# Designing a minibinder against Immunity protein 30

The target is Immunity protein 30 from Arcicella, or possibly one domain of it.

Target sequence: MNDKLYSRLYEIRYVLDDNIEEYKALFEEMYDNKDSTTFRKFCSVLLDESPSGNTSDIYAMWKEYVENYFDVTTNVGTYIYELLLNVDAFIPQAEFILQMSIIRILNNKNNIPIFLEIIPTIHSEHHSNYIIIKKLIENIKSEGRSTFWLDTILDGMP

Starting binder sequence: MTDPERIAEYRRQLDELVARAARKPRISLADAEAFSDAIQELADLLGEDYEDVADEVSFALREKRKQ

Modelled complex:
Amino acid sequence: MNDKLYSRLYEIRYVLDDNIEEYKALFEEMYDNKDSTTFRKFCSVLLDESPSGNTSDIYAMWKEYVENYFDVTTNVGTYIYELLLNVDAFIPQAEFILQMSIIRILNNKNNIPIFLEIIPTIHSEHHSNYIIIKKLIENIKSEGRSTFWLDTILDGMP
Amino acid sequence: MTDPERIAEYRRQLDELVARAARKPRISLADAEAFSDAIQELADLLGEDYEDVADEVSFALREKRKQ
């Protein structure tokens, strides 16, 4: 059942105006039936650009489901860890949404120690993801999309 | 101090932080903490999300660095 939902959602991930309600309904049904594979599947159906230009709707929906999925007011560490483990699922089609998610995390000072605590594990155990994350943060800096903690983060990365 | 006076004070603090940070290629730990603290207080007073206020301040810093 969940695999059929995912297959359909992946098929329609280029969200057109007439597909947006189906996309939202499938996303919600997968959330209601979530298991250990669901978060990565959510990451894989995000899209930075669509023929219809509905990227802002997708990003808003992503933020809402992330907050509900992880209760980020009390479980932000779990969210950060799962996001960093799955950065490869965003690349290349949802790199902007990933960038915005990282910026949102790094703009909150309470998240900085948590991020830096997780990074050694990603560096040692998920090194290809570490390279994606470091390159993304360097790109954020070079593009002038400064977070106030960006240099502190880069200094603390192995 | 009234809420409008507190809002004005945090805006002034952020303007000073932007000006100081704009003269350097890096944001120091002390400036990062000061930015974060002032943004949080301003967001709380305005009833806005931290992220929205932070985006405004980040944009101001980027623009100041162009000067």

All structures and effects described here come from computation, not from experiment.

## 1. A32->I

Mutant: A32->I; predicted classification: strongly affinity-reducing. In the parent sequence, the best design at any given point, A32 of binder helix 2 lies against target W149. With isoleucine, the complex cannot be modelled reliably, suggesting too little room for a branched side chain.

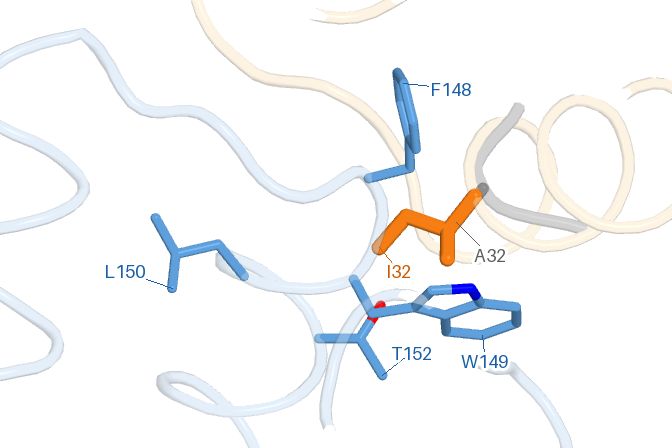
A32->I near target F148 and W149, overlaid on the parent's pose, with the old side chain gray, the new one orange and target residues blue. In every panel, a dashed line is a polar contact in that particular model; the text counts only contacts that most of the models share.

## 2. F35->R + S36->P

With F35->R + S36->P introduced, predicted affinity falls sharply. In the parent's helix 2, F35 touches target F148, while S36 contacts target K109 and hydrogen-bonds to W149. The mutant has no dependable binding geometry. Arginine brings charge to a nonpolar contact, and proline removes a hydroxyl and strains helices, so either could be responsible.

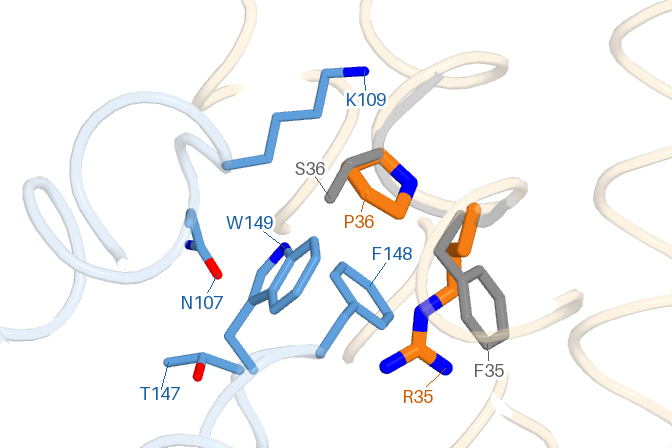
F35->R + S36->P, overlaid on the parent's pose, near target K109, F148 and W149.

## 3. S58->W

Predicted affinity after S58->W: reduced. S58, in binder helix 3, hydrogen-bonds to the backbone of target S146. Tryptophan loses that bond and lies against target R145, S146 and F148. The added surface apparently does not repay the lost polar contact.

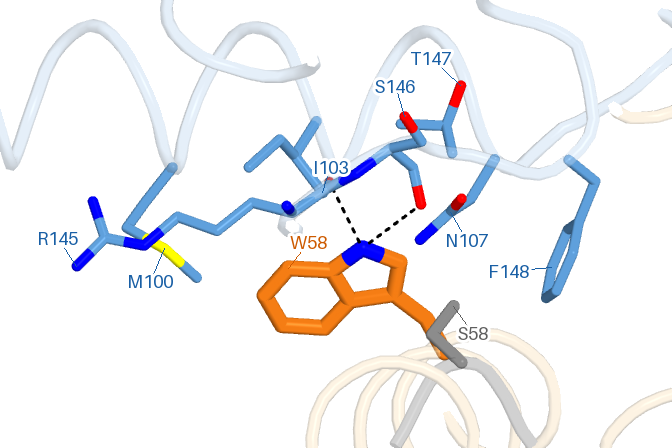
S58->W with target R145, S146 and F148.

## 4. S36->F

Per the model, binding after S36->F moves far below that of the parent. No reliable complex emerges. Phenylalanine cannot reproduce the serine's hydrogen bond to target W149, and its ring probably crowds the site.

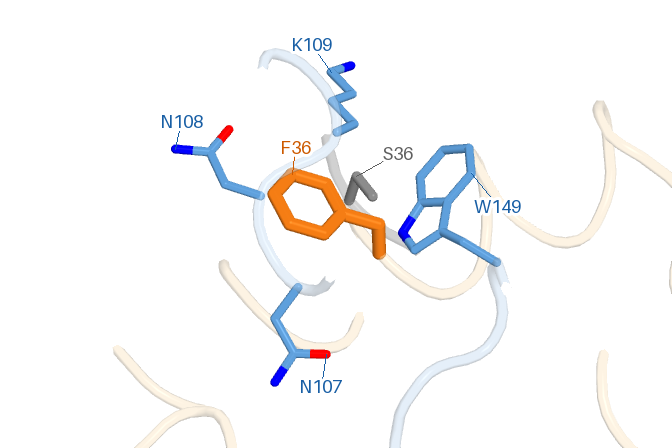
S36->F with target K109 and W149.

## 5. S36->V

With S36->V, the binder is predicted to hold the target less firmly. Valine still touches target W149 but loses the hydrogen bond and the contact with target K109. The penalty is milder than for phenylalanine, suggesting that both small size and a hydroxyl matter here.

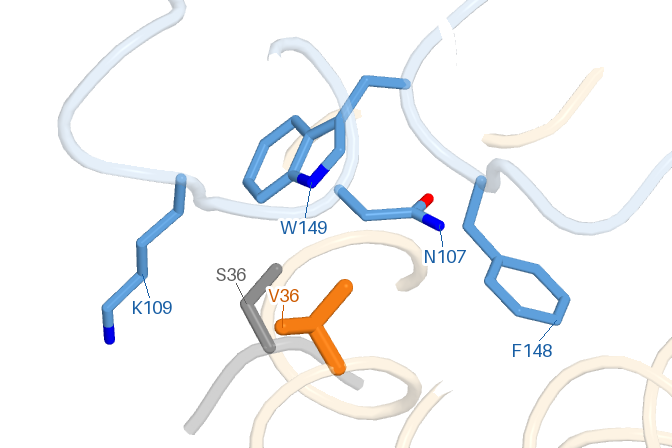
S36->V with target K109 and W149.

## 6. A32->R + R62->T

The predicted effect of A32->R + R62->T on binding is highly detrimental. In the parent, A32 meets target W149, and R62 of helix 3 meets target G144. The mutant's placement is uncertain. Crowding at position 32 would agree with the isoleucine result, but this pair cannot separate the replacements.

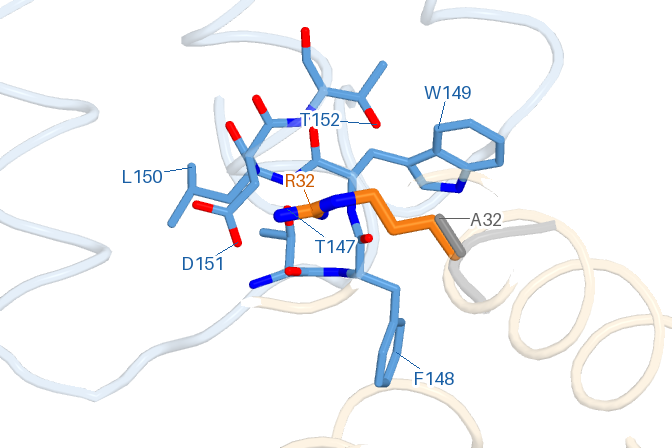
A32->R from the double mutant, overlaid on the parent's pose, near target F148 and W149.

## 7. R26->A

Mutant: R26->A; predicted classification: strongly affinity-reducing. R26, in a binder loop, forms salt bridges with target D151 and D155, although it also lies near the like-charged target K141. Alanine yields no trustworthy complex, perhaps because it offers these charged neighbors no polar group.

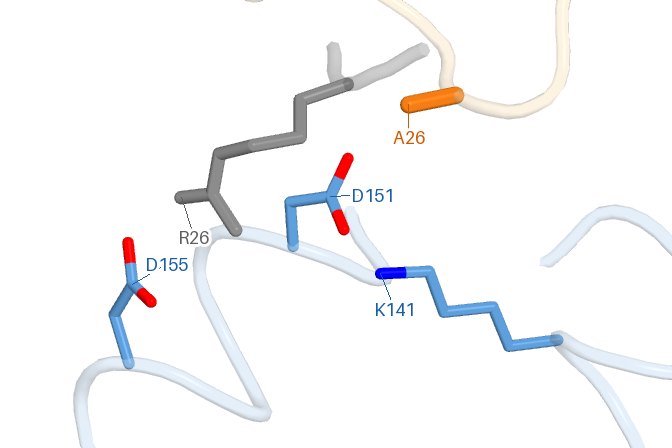
R26->A with target K141, D151 and D155.

## 8. F35->A + E51->P

With F35->A + E51->P introduced, computed affinity drops steeply. In the parent, F35 rests against target F148 and E51, in helix 3, against target R104. The mutant cannot be placed with confidence. Losing the aromatic ring, distorting the helix with proline, or both could account for this.

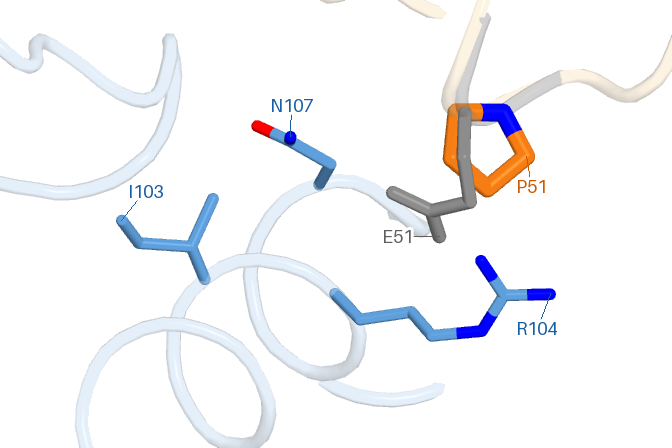
E51->P from the double mutant, overlaid on the parent's pose, near target R104 and N107.

## 9. R26->N + E51->D

Predicted affinity after R26->N + E51->D: improved. N26 gives up the arginine's salt bridges but still touches target D151, and it hydrogen-bonds to target K141 where two positive charges used to meet. D51 keeps the contact with target R104 and adds a backbone hydrogen bond to it, plus a hydrogen bond to target N108.

Elsewhere, binder D52 and D55 gain salt bridges to target R104, and binder E33 gains one to target K109, while binder Y50 loses its packing with target N107. Relieved repulsion and a richer polar network could both contribute, so neither replacement gets sole credit. This mutant becomes the parent sequence.

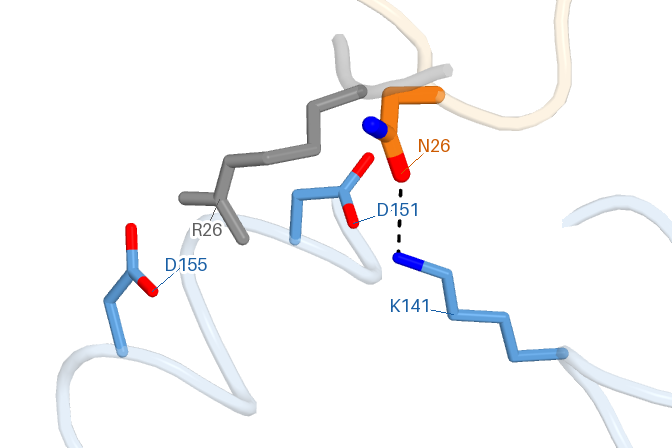
R26->N from the double mutant, with target K141, D151 and D155.

## 10. D55->E

Per the model, binding after D55->E moves upward. D55, in binder helix 3, touches and pairs with target R104. Glutamate keeps that salt bridge, adds another to target K63, and both touches and hydrogen-bonds to target Y59. One extra methylene seems to bring the carboxylate within reach of more partners. E55 is carried forward.

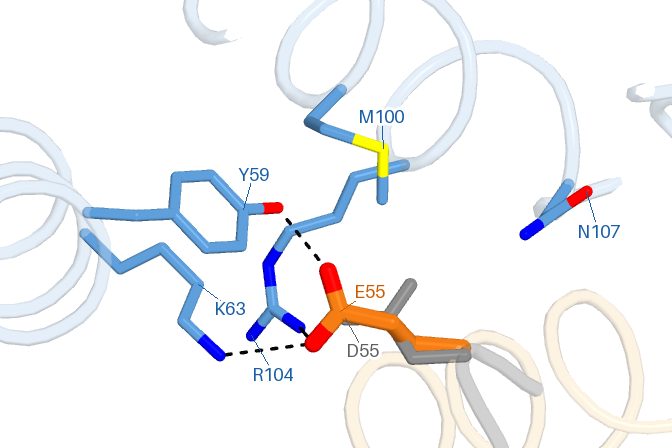
D55->E with target Y59, K63 and R104.

## 11. D51->E

With D51->E, the binder is expected to hold the target much less firmly. Glutamate still touches target R104 and hydrogen-bonds to N108, but the backbone hydrogen bond to R104 disappears. Binder R62 gains a contact with target G144. These modest changes hardly explain so large a loss, though the shorter acid may let helix 3 sit closer. The same lengthening thus has opposite predicted effects at positions 51 and 55.

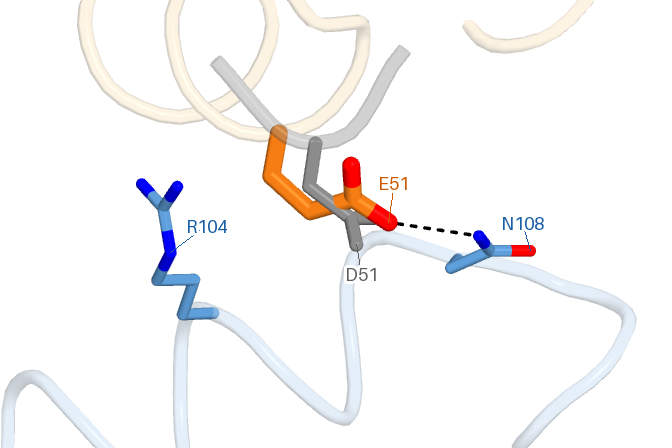
D51->E with target R104 and N108.

## 12. E33->Y

The modelled effect of E33->Y on binding is very unfavorable. In binder helix 2, E33 pairs with target K109 and touches W149, and tyrosine keeps only the latter contact. Binder S36 also loses its hydrogen bond to W149, and binder A54 and R65 lose contacts. Binder D37 takes over the bridge to K109 and L61 reaches target S146, apparently without compensating.

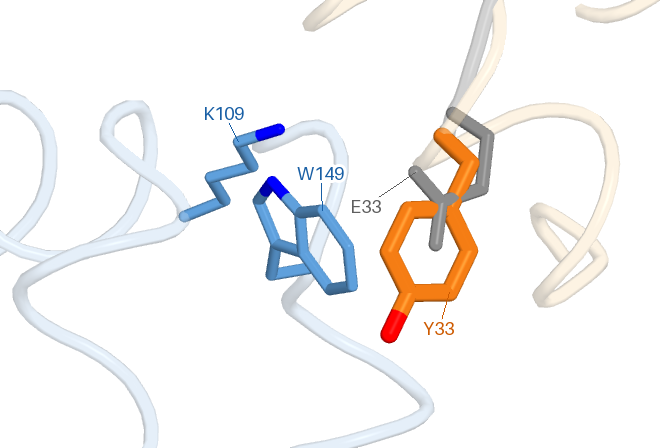
E33->Y with target K109 and W149.

## 13. I39->F + D49->A

Mutant: I39->F + D49->A; predicted classification: strongly affinity-reducing. F39, in helix 2, touches target F148 as isoleucine does. In the following loop, alanine removes a negative charge near target E67 but makes no lasting contact.

Binder L61 gains a contact with target S146, yet hydrogen bonds vanish from binder N26, I27 and S36 to target K141, D151 and W149, respectively. The larger ring may displace the binder, although D49->A could also be responsible.

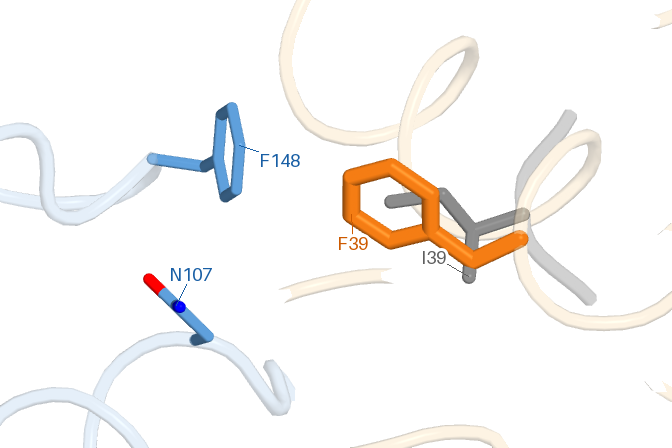
I39->F from the double mutant, with target N107 and F148.

## 14. R62->T

With R62->T introduced, predicted affinity rises. In the current parent, R62 lies against target R145, putting two positive charges together. Threonine keeps the contact without the repulsion and hydrogen-bonds to the backbone of target S146, which plausibly explains the gain. Binder P25 adds a backbone hydrogen bond to target K141 and L61 meets target S146, while binder R65 leaves target G144.

T62 joins the parent sequence. The result also points to A32->R as the likely problem in mutant 6, though that mutant had a different parent.

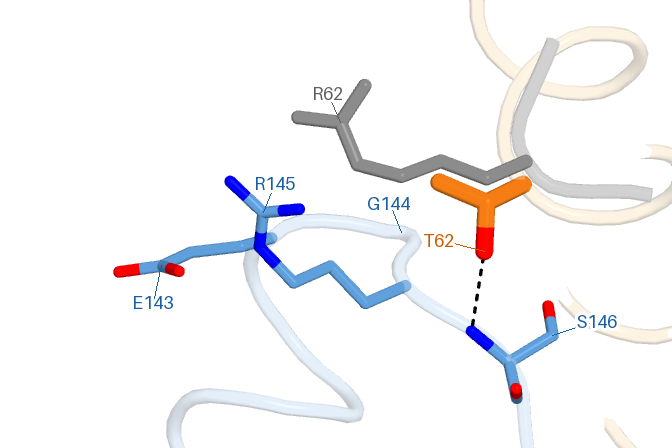
R62->T with target G144, R145 and S146.

## 15. I39->Y + L61->Y

Predicted affinity after I39->Y + L61->Y: greatly reduced. Y39 exchanges the contact with target F148 for a hydrogen bond to target T147. Y61, in helix 3, keeps the leucine's contact with target S146 and also reaches T147. Binder I27 and F35 now touch T147 too, while binder P25 and N26 lose their hydrogen bonds to target K141, and N26 leaves target D151. The added bulk seems to shift the interface, but neither tyrosine is tested alone.

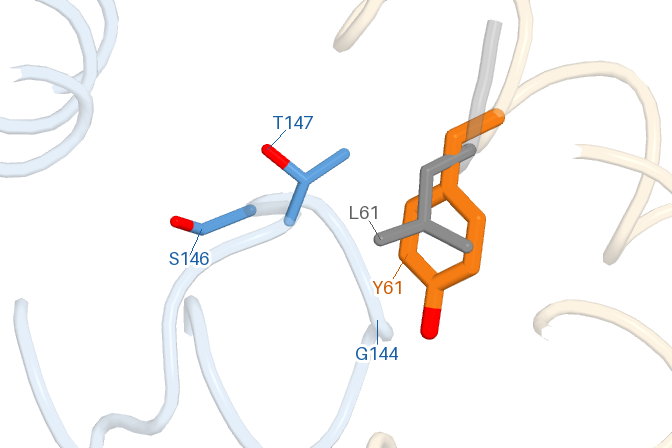
L61->Y from the double mutant, with target S146 and T147.

## 16. E55->I

Per the model, binding after E55->I moves steeply downward. Isoleucine touches target M100, I103 and R104, but forfeits the salt bridges to K63 and R104 and the hydrogen bond to Y59. Binder P25 and D51 also lose their backbone hydrogen bonds. The new nonpolar contacts, including binder F59 against target M100, appear a poor substitute for the charged network.

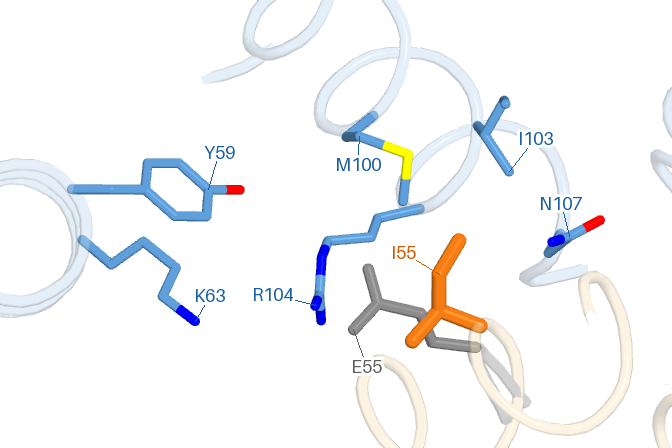
E55->I with target Y59, K63, M100, I103 and R104.

## 17. A54->S + T62->H

With A54->S + T62->H, the binder is predicted to hold the target far less firmly. In the parent's helix 3, A54 sits against target N107, while T62 touches target R145 and hydrogen-bonds to the S146 backbone. The mutant gives no credible complex. Serine may fit its site poorly, or histidine may be too large to reproduce the threonine's bond; the pair leaves this unresolved.

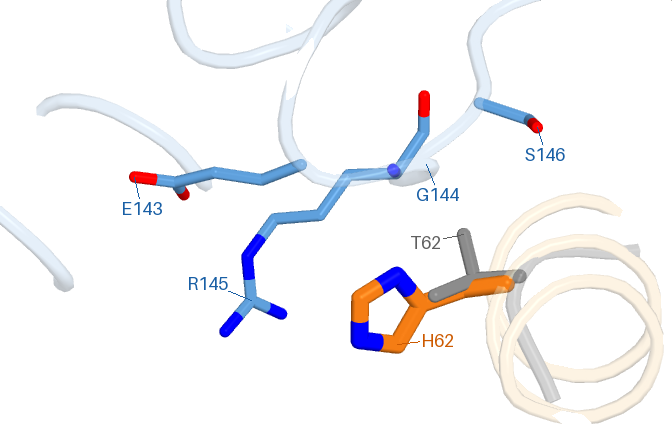
T62->H from the double mutant, overlaid on the parent's pose, near target R145 and S146.

## What this target wants from a binder

The best design is mutant 14, which carries R26->N + E51->D + D55->E + R62->T. Its interface is modelled with confidence, and its predicted binding is far better than that of the starting design.

Final binder sequence: MTDPERIAEYRRQLDELVARAARKPNISLADAEAFSDAIQELADLLGEDYDDVAEEVSFALTEKRKQ

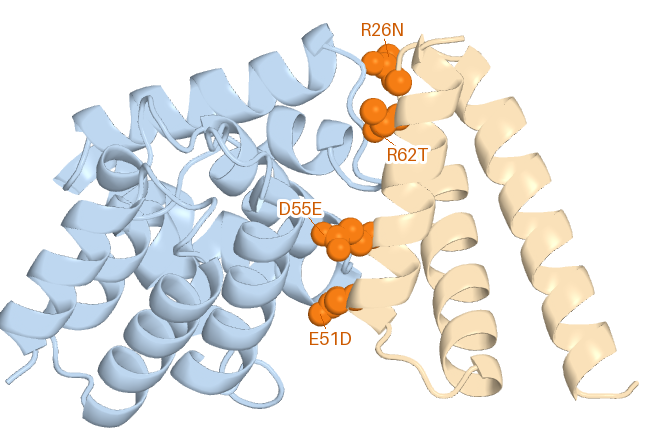
The final complex, with the target pale blue, the binder pale orange and the side chains that differ from the start as orange spheres.

The predictions favor a close, largely nonpolar fit around target F148 and W149, supplied by binder I27, L29, A32, F35, I39 and V57. Position 32 seems to need a small side chain, and position 36 a small hydroxyl to bond with W149.

Around this core, they favor polar groups of the right length and charge. Binder E33 pairs with target K109, the short D51 engages target R104 and N108, D52 pairs with R104, and the longer E55 reaches target Y59, K63 and R104. Neutral polar residues appear to suit the positive charges nearby, with binder N26 beside target K141 and T62 beside target R145. At binder position 58, serine is preferred to tryptophan.

The predictions argue against added bulk at binder positions 32, 36 and 58, and against stripping the polar or charged group from 26, 33 or 55. Aromatics at 39 and 61 and prolines in the helices also fare badly, although they appear only in double mutants.